# Covering a Greasy Patch Ringed with Charge on HPr

The target is HPr, a phosphocarrier protein of the bacterial sugar-uptake phosphotransferase system, here from Vallitalea. The site poses a mixed chemical problem. Strands offer greasy side chains and an aromatic ring, while lysines and glutamates stand around them on strand, loop and helix. A binder must cover the greasy part without stranding or repelling the charges.

The binder is an antibody Fv, numbered sequentially along each chain. Its residues carry a heavy-chain or light-chain label; the target's are called target residues. Every structure and every verdict here is computed from a modelled interface, not measured, so whether any design really binds is unknown.

Target sequence: MLMKSFIIRAETGLHARPATLFINKSKEFSSEIKVIKNKKEADGKKFLQVLSLGVLKDDLIYLKINGNDEKEAMSALEKLIINNFAV

Starting design: VH: QVQLQQPGAELVQPGTSVRLSCKASGYNFNDLAIHWVKQRPGQGLEWIGEIFPLFDFVNYNEKFKTKATLTVDKSSSTAYMQLSSLTSEDSAVYYCTRYIHVVQMKSYWGQGTLVTVSA VL: DIQMTQSPASLSASVGETVTITCRASGNIGGTLAWYQQKQGKSPQLLVYNADNLADGVPSRFSGSESGTQYSLKINSLQPEDFGSYYCQHDYSYPYTFGSGTKLELK

The predicted pose of the binder on its target:
Amino acid sequence: MLMKSFIIRAETGLHARPATLFINKSKEFSSEIKVIKNKKEADGKKFLQVLSLGVLKDDLIYLKINGNDEKEAMSALEKLIINNFAV
Amino acid sequence: QVQLQQPGAELVQPGTSVRLSCKASGYNFNDLAIHWVKQRPGQGLEWIGEIFPLFDFVNYNEKFKTKATLTVDKSSSTAYMQLSSLTSEDSAVYYCTRYIHVVQMKSYWGQGTLVTVSA
Amino acid sequence: DIQMTQSPASLSASVGETVTITCRASGNIGGTLAWYQQKQGKSPQLLVYNADNLADGVPSRFSGSESGTQYSLKINSLQPEDFGSYYCQHDYSYPYTFGSGTKLELK
Repeated sequence: MLMKSFIIRAETGLHARPATLFINKSKEFSSEIKVIKNKKEADGKKFLQVLSLGVLKDDLIYLKINGNDEKEAMSALEKLIINNFAV
Repeated sequence: QVQLQQPGAELVQPGTSVRLSCKASGYNFNDLAIHWVKQRPGQGLEWIGEIFPLFDFVNYNEKFKTKATLTVDKSSSTAYMQLSSLTSEDSAVYYCTRYIHVVQMKSYWGQGTLVTVSA
Repeated sequence: DIQMTQSPASLSASVGETVTITCRASGNIGGTLAWYQQKQGKSPQLLVYNADNLADGVPSRFSGSESGTQYSLKINSLQPEDFGSYYCQHDYSYPYTFGSGTKLELK
């Protein structure tokens, strides 16, 4: 199991296109992916749950990833966040 | 503004234990992991482990799993590392650092505690 | 465990020279590599995160790069304040590991 924290820098936070890109990337992996803001947890593969976190620009989140491909999943999502969801 | 305060030095005897403190200020202590790093004189850096105060969750480097115990006191915004069964190999500077993956725009490290295990 | 092989172990250079320090990861780390500077008697300070992003306040004469499992820190036009030790670290998987360090001494 891996856990890392990230600051979301996208202007819309984790909504709209960034949220869609995040969900689609998360679905490429078999690992369980959880997005956490404060103590509220969302399934990183479920669009509505991620939106319900209300992640805005400059908010802190945690990613908690557990599974056989957890390293690859974390790395891919980290790159997506660093590149500010530019694909 | 963000500070991690560590005592400058600890002189301890072999076979005993010591608890090192890392008092955080200038941010919400529960928001971010605290990592601990060892540096022996003239040698490189070793990652000991991390603790996530919000989750009371700890990851250890296996090398240190029986040597070090990481805890937090949320009410005082203080992280602790206990080192047990001290030997001369434990004489080192120990740093705490606040760690944010990806957007670590600024480095926030304690000044380190020099632990000396007297012969 | 992923090991970071750092070279050179020490390096002497003059002010104004350009130097390059390298780290090779023993496996794929997906670019999740940081560079730290440590001046004598001080705590480490972040220079570069995620292979090629400069931390706040770091002069543009520093740059990081990635090629496969090899990572480089380049310092253009060395200044007297650049003297010290440099470490790479990955945070791809547990345990996080540091390179062995490079001591940069100014002539």

Each trial mutates the parent, the best design so far. A set of mutations is carried forward only if it improves on the parent.

## CDR-H1, CDR-H2 and CDR-L3 around K39, L60 and K71

Trial 1 combines heavy-chain D31S + light-chain S93T. D31 packs on target L60, and its backbone H-bonds to target Y62. S93 packs on target K71. Does the complex notice?

Prediction: the pair is predicted to leave stability about unchanged, so the parent stays. S31 keeps the backbone H-bond but loses the L60 packing, and T93 still packs on K71. Both swaps are small and polar, which may be why little changes.

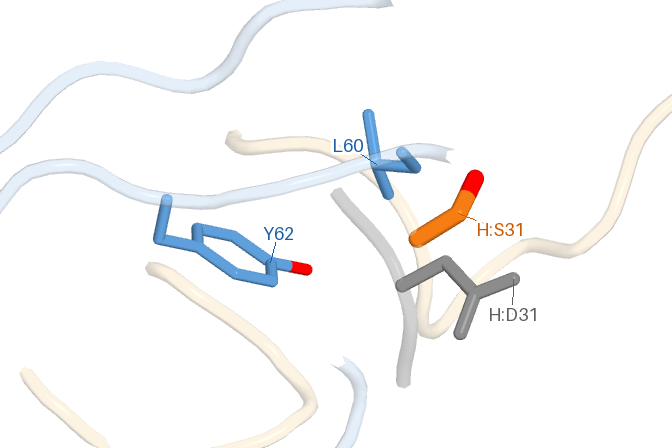
Heavy-chain D31S beside target L60 and Y62, with the old side chain in gray, the new one in orange and target residues in blue. Throughout, dashed lines are the polar contacts of just the one model drawn; the text counts only contacts that most of the models share.

Trial 2 combines heavy-chain L54S + light-chain D91P + light-chain S93K. L54 packs on target K39 and Y62. D91 forms a salt bridge and a backbone H-bond with target K4, though it sits near the like charge of E78. S93 packs on K71. What follows?

Prediction: the trio is predicted to destabilize the complex severely, and the parent stays. The model finds no reliable placement for this variant, so its contacts can't be read. One likely factor is that proline cannot carry D91's negative charge to K4.

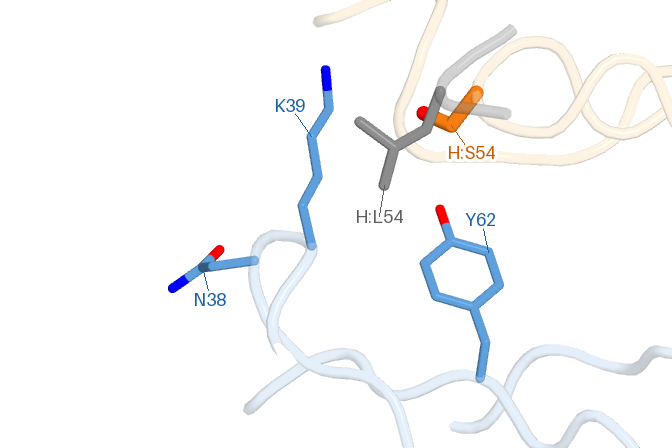
Heavy-chain L54S near target N38, K39 and Y62.

Trial 3 combines light-chain G30E + S93W + Y94W. The backbone of G30 H-bonds to target K79, S93 packs on K71, and Y94 packs on target L2. Do a new charge and two large rings help?

Prediction: together they are predicted to destabilize the complex, and the parent stays. Yet the new contacts look rich: E30 forms a salt bridge with K79, W93 reaches L2, K71 and M74, and W94 covers L2, M3 and K4. Elsewhere, heavy-chain D31 loses L60 and light-chain N50 loses I82. The bulky rings may gain local contact at the expense of the wider fit.

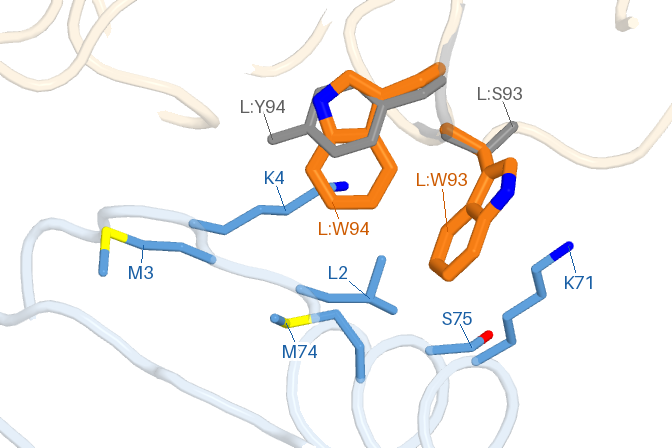
Light-chain S93W and Y94W, with the old binder laid onto the new pose, near target L2, M3, K4, K71, M74 and S75.

## The CDR-H2 ring over M3, I36 and Y62

Trial 4 combines heavy-chain F55L + light-chain Y92N. F55 packs on target M3, I36 and Y62; Y92 packs on target K71 and S75. Can smaller side chains do the same work?

Prediction: the pair is predicted to destabilize the complex severely, and the parent stays. L55 still touches all three of its partners, while N92 keeps K71 but loses S75. Both positions lose an aromatic ring, a plausible cause, but the trial cannot divide the blame.

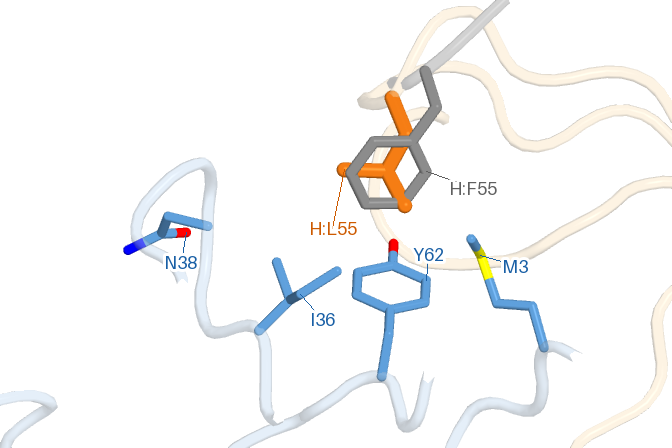
Heavy-chain F55L near target M3, I36, N38 and Y62.

Trial 5 combines heavy-chain N30V + heavy-chain F55V + light-chain T32V. The backbone of N30 H-bonds to Y62, F55 packs as before, and T32 only grazes target K4, S75 and E78. Is valine enough at all three?

Prediction: the trio is predicted to destabilize the complex, and the parent stays. V30 keeps the backbone H-bond and V32 now packs on S75, but V55 loses I36. Valine's smaller greasy surface at position 55 may contribute.

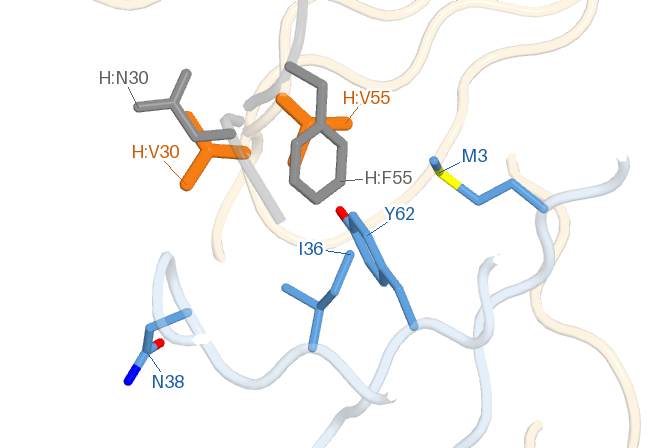
Heavy-chain F55V and N30V near target M3, I36, N38 and Y62.

## CDR-H1 at L60, and the loops beside it

Trial 6 combines heavy-chain L32F + light-chain S93G. L32 makes only marginal contact with target S5, L60 and Y62, while S93 packs on K71. One side chain grows and the other vanishes: what is the net effect?

Prediction: the pair is predicted to stabilize the complex, and it becomes the new parent. F32 packs on L60, G93 keeps only a light touch on L2 and K71, and light-chain T32 now packs on S75. A larger greasy ring against a leucine is a sensible source of the gain, though the glycine's share is unknown.

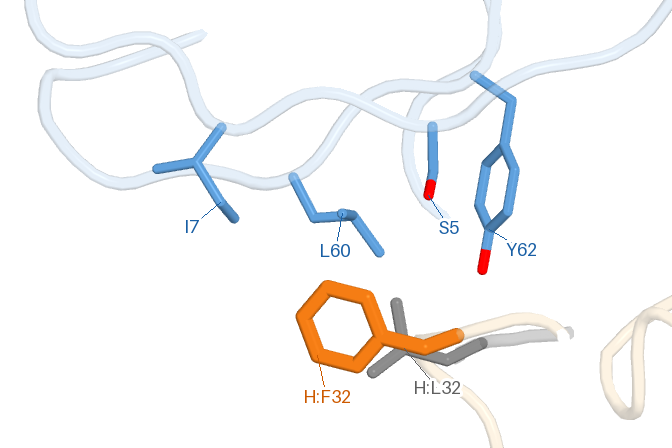
Heavy-chain L32F near target S5, I7, L60 and Y62.

Trial 7 combines heavy-chain F55I + light-chain G30M. F55 packs on M3, I36 and Y62, and the backbone of G30 now H-bonds to both S75 and K79. Does a branched greasy residue replace the ring?

Prediction: stability is predicted to stay about level, so the parent is kept. I55 holds M3 and Y62 but not I36; M30 keeps only the K79 bond. Heavy-chain V103 shifts its packing from target I7 to I82. These contacts do not explain why this pair fares better than the earlier sets with leucine or valine at position 55.

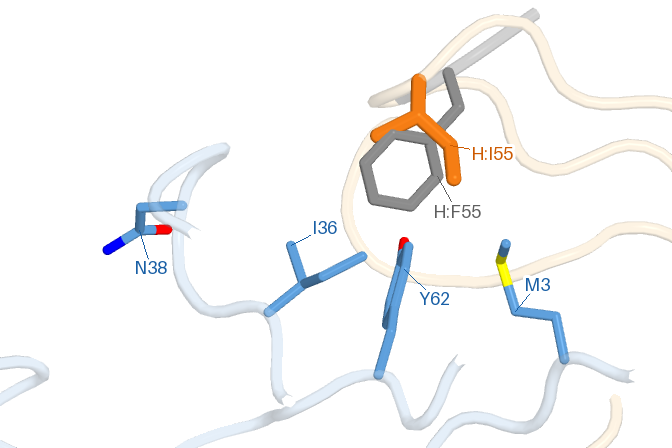
Heavy-chain F55I near target M3, I36, N38 and Y62.

Trial 8 combines heavy-chain D31L + heavy-chain V103L + light-chain G30P. D31 packs on L60 and H-bonds to Y62 through its backbone, V103 packs on I7, and G30's backbone bonds to S75 and K79. Does extra grease pay?

Prediction: the trio is predicted to neither stabilize nor destabilize the complex appreciably, and the parent stays. L31 keeps its backbone H-bond but not L60, L103 moves to target R9, and P30 keeps K79 alone. Heavy-chain N30 also loses its bond to Y62. The added greasy surface finds no new greasy partner, which may explain the lack of gain.

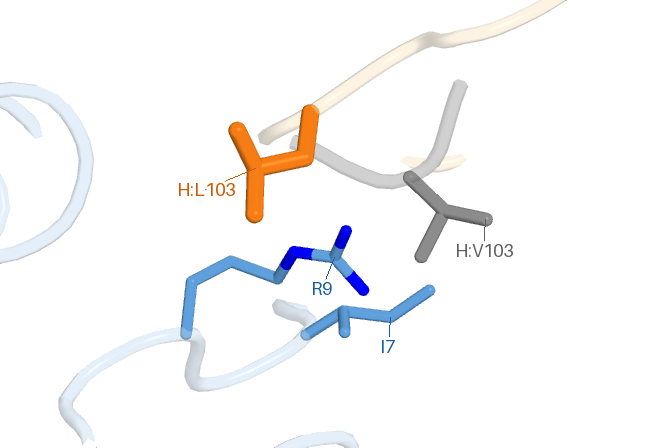
Heavy-chain V103L near target I7 and R9.

## CDR-H2 at K39, and the light chain along L2, K4 and K71

Trial 9 combines heavy-chain L54W + light-chain Y49F + light-chain Y94L. L54 packs on K39 and Y62, and Y49 on I82. Y94 packs on L2, and its side chain H-bonds to the backbone of M3. What do these swaps cost?

Prediction: almost nothing; the complex is predicted to be about as stable as before, and the parent stays. W54 keeps K39 but not Y62, F49 has no steady target contact, and L94 keeps L2 without the H-bond. All three remain greasy, which may soften the losses.

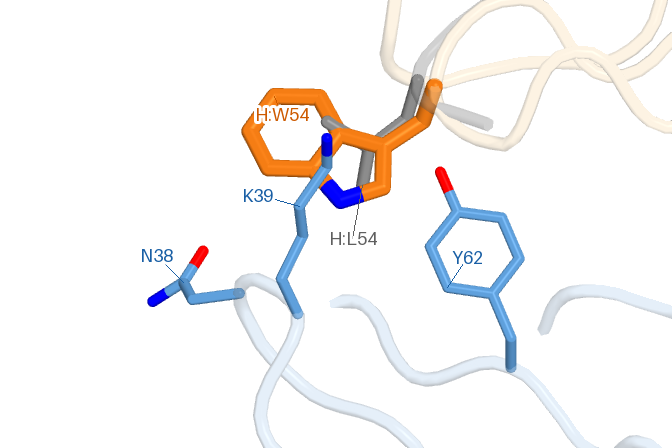
Heavy-chain L54W near target N38, K39 and Y62.

Trial 10 combines light-chain T32D + G93D. T32 packs on S75, and G93 barely reaches L2 and K71. With lysines nearby, do two acids help?

Prediction: they are predicted to destabilize the complex, and the parent stays. D32 does form a salt bridge with K4 and an H-bond to S75, and D93 pairs with K71. But D32 also sits near E78, and D93 near target E70. Repulsion between like charges may offset the attraction.

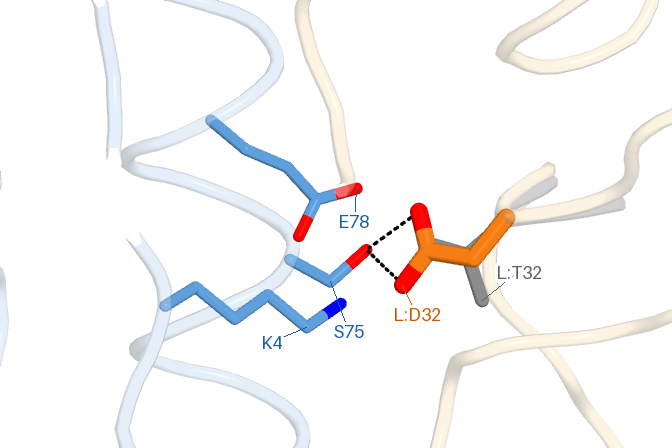
Light-chain T32D near target K4, S75 and E78.

Trial 11 combines heavy-chain F55W + light-chain D91E + light-chain G93D. F55 packs on M3, I36 and Y62, D91 pairs with K4 by salt bridge and backbone H-bond, and G93 hardly touches the target. Can a larger ring and a longer acid improve matters?

Prediction: the set is predicted to destabilize the complex by a large margin, and the parent stays. W55 retains all three partners and D93 pairs with K71, but E91 keeps only its backbone H-bond to K4. The missing salt bridge is a likely contributor, not a proven one.

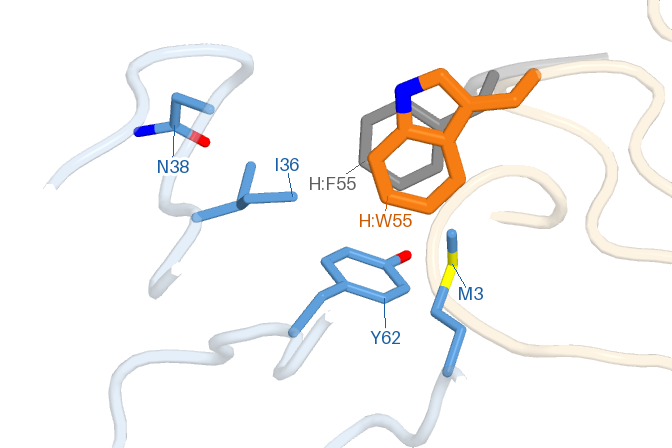
Heavy-chain F55W near target M3, I36, N38 and Y62.

Trial 12 combines heavy-chain L54V + light-chain G93R. L54 packs on K39 and Y62; G93 lies lightly against L2 and K71. Does an arginine belong here?

Prediction: the pair is predicted to be strongly destabilizing, and the parent stays. Again the model gives no trustworthy pose, so no contacts can be compared. Placing a positive arginine near K71 invites repulsion, a reasonable suspicion only.

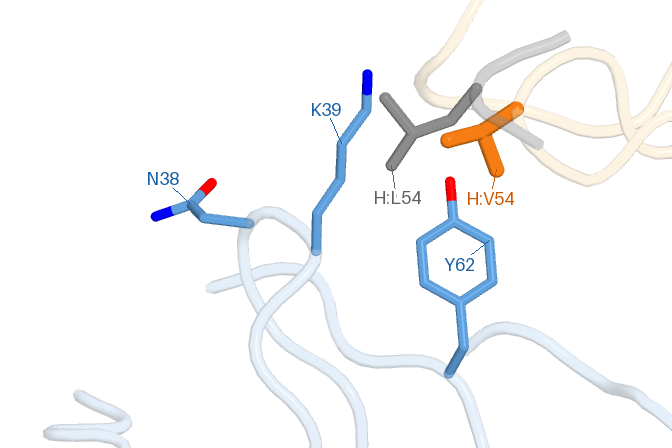
Heavy-chain L54V near target N38, K39 and Y62.

Trial 13 combines heavy-chain F57M + light-chain G93F + light-chain Y94W. F57 packs on target M1 and M3, G93 makes slight contact, and Y94 packs on L2 while H-bonding to M3's backbone. Is more light-chain bulk useful now?

Prediction: the trio is predicted to destabilize the complex greatly, and the parent stays. M57 keeps both methionines and F93 packs on L2 and K71, but W94 only grazes M1 and L2. Heavy-chain L54 loses Y62, and light-chain T32 loses S75. Crowding by the two large rings may be displacing neighbors.

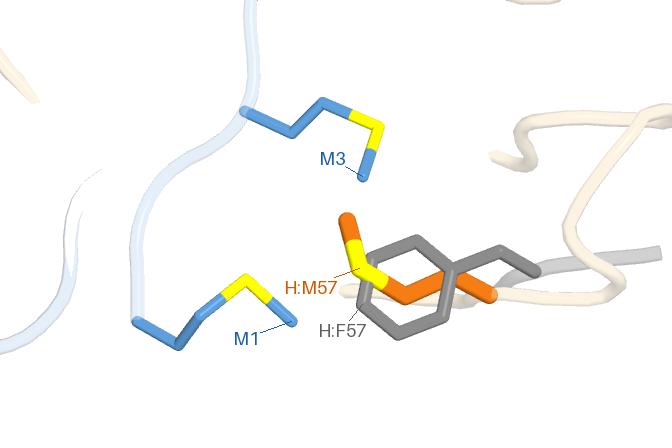
Heavy-chain F57M near target M1 and M3.

## The M3–S5 strand and the helix end at I82 and N83

Trial 14 combines heavy-chain F52W + heavy-chain H101D + light-chain N53R. F52 packs on M3 and Y62, H101 barely meets K4 and E78, and N53 has no steady contact. What does this combination do?

Prediction: it is predicted to stabilize the complex, and all three mutations enter the new parent. W52 packs on M3, K4, S5 and Y62, while R53 packs on I82 and H-bonds to N83. D101 still makes only marginal contact, with K4 and S5. The wider ring and longer side chain plausibly help by covering more target, but the three effects are not separated.

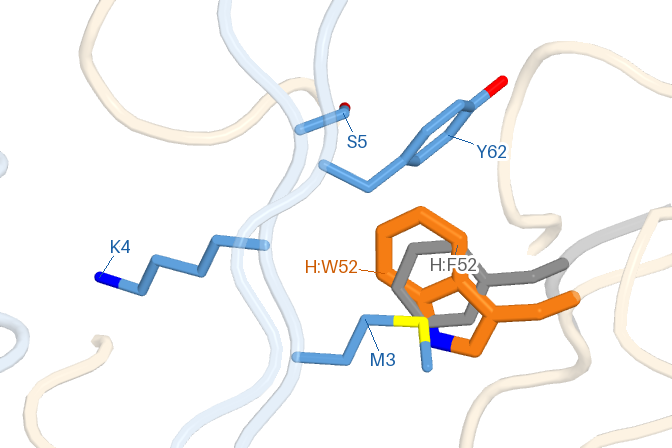
Heavy-chain F52W near target M3, K4, S5 and Y62.

Trial 15 combines heavy-chain D101G + heavy-chain V103T + light-chain Y92P. D101 is marginal at K4 and S5, V103 brushes I7, I81 and I82, and Y92 packs on K71 and S75. Which matters more, the light touches or the ring?

Prediction: the set is predicted to destabilize the complex heavily, and the parent stays. G101 loses target contact, while T103 gains packing on target F6 and I82. P92 keeps S75 but loses K71, and heavy-chain L54 loses K39. Losing the Y92 ring is the likeliest single cause, though not an isolated one.

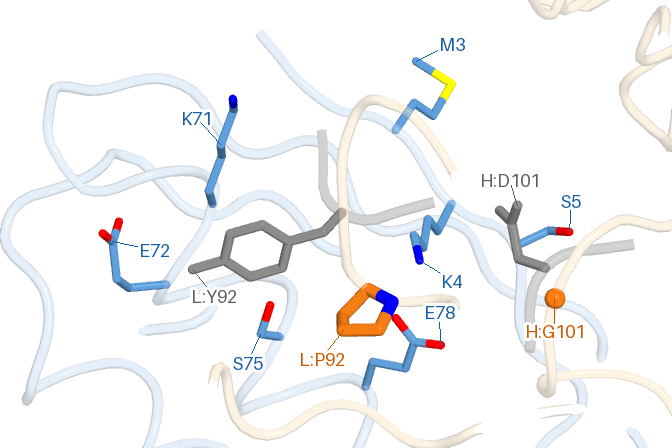
Light-chain Y92P and heavy-chain D101G near target M3, K4, S5, K71, E72, S75 and E78.

## What this target wants from a binder

The best design is the parent left standing after trial 15. It carries heavy-chain L32F + F52W + H101D and light-chain S93G + N53R, and is predicted to be far more stable in complex than the starting design.

Best design: VH: QVQLQQPGAELVQPGTSVRLSCKASGYNFNDFAIHWVKQRPGQGLEWIGEIWPLFDFVNYNEKFKTKATLTVDKSSSTAYMQLSSLTSEDSAVYYCTRYIDVVQMKSYWGQGTLVTVSA VL: DIQMTQSPASLSASVGETVTITCRASGNIGGTLAWYQQKQGKSPQLLVYNADRLADGVPSRFSGSESGTQYSLKINSLQPEDFGSYYCQHDYGYPYTFGSGTKLELK

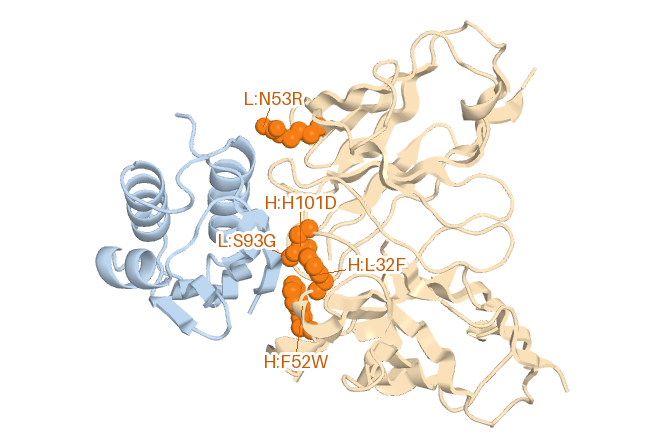
The whole final complex, with the target in pale blue, the binder in pale orange and the side chains that differ from the start as orange spheres.

The predictions favor a broad greasy and aromatic heavy-chain surface: F32 on L60, W52 along M3 to S5 and Y62, F55 on M3, I36 and Y62, and F57 on M1 and M3. Position 55 is not simply a demand for a ring, since isoleucine appears in a level trial while leucine, valine and tryptophan appear in losing ones. At position 54, leucine serves well and tryptophan is tolerated; serine and valine occur only in heavily losing sets.

On the light chain, the predictions favor keeping D91 opposite K4, Y92 over K71 and S75, and R53 at I82 and N83. Position 93 is best left small: glycine is in the best design, threonine was neutral in place of serine, and every set bringing in a charge or a large ring there lost. Y94 tolerates leucine, but both sets with tryptophan lost.

The main things to avoid are acids placed near E70 or E78, even when a lysine is in reach, and added bulk that disturbs neighboring contacts. Since every trial combined mutations, these are leanings rather than rules.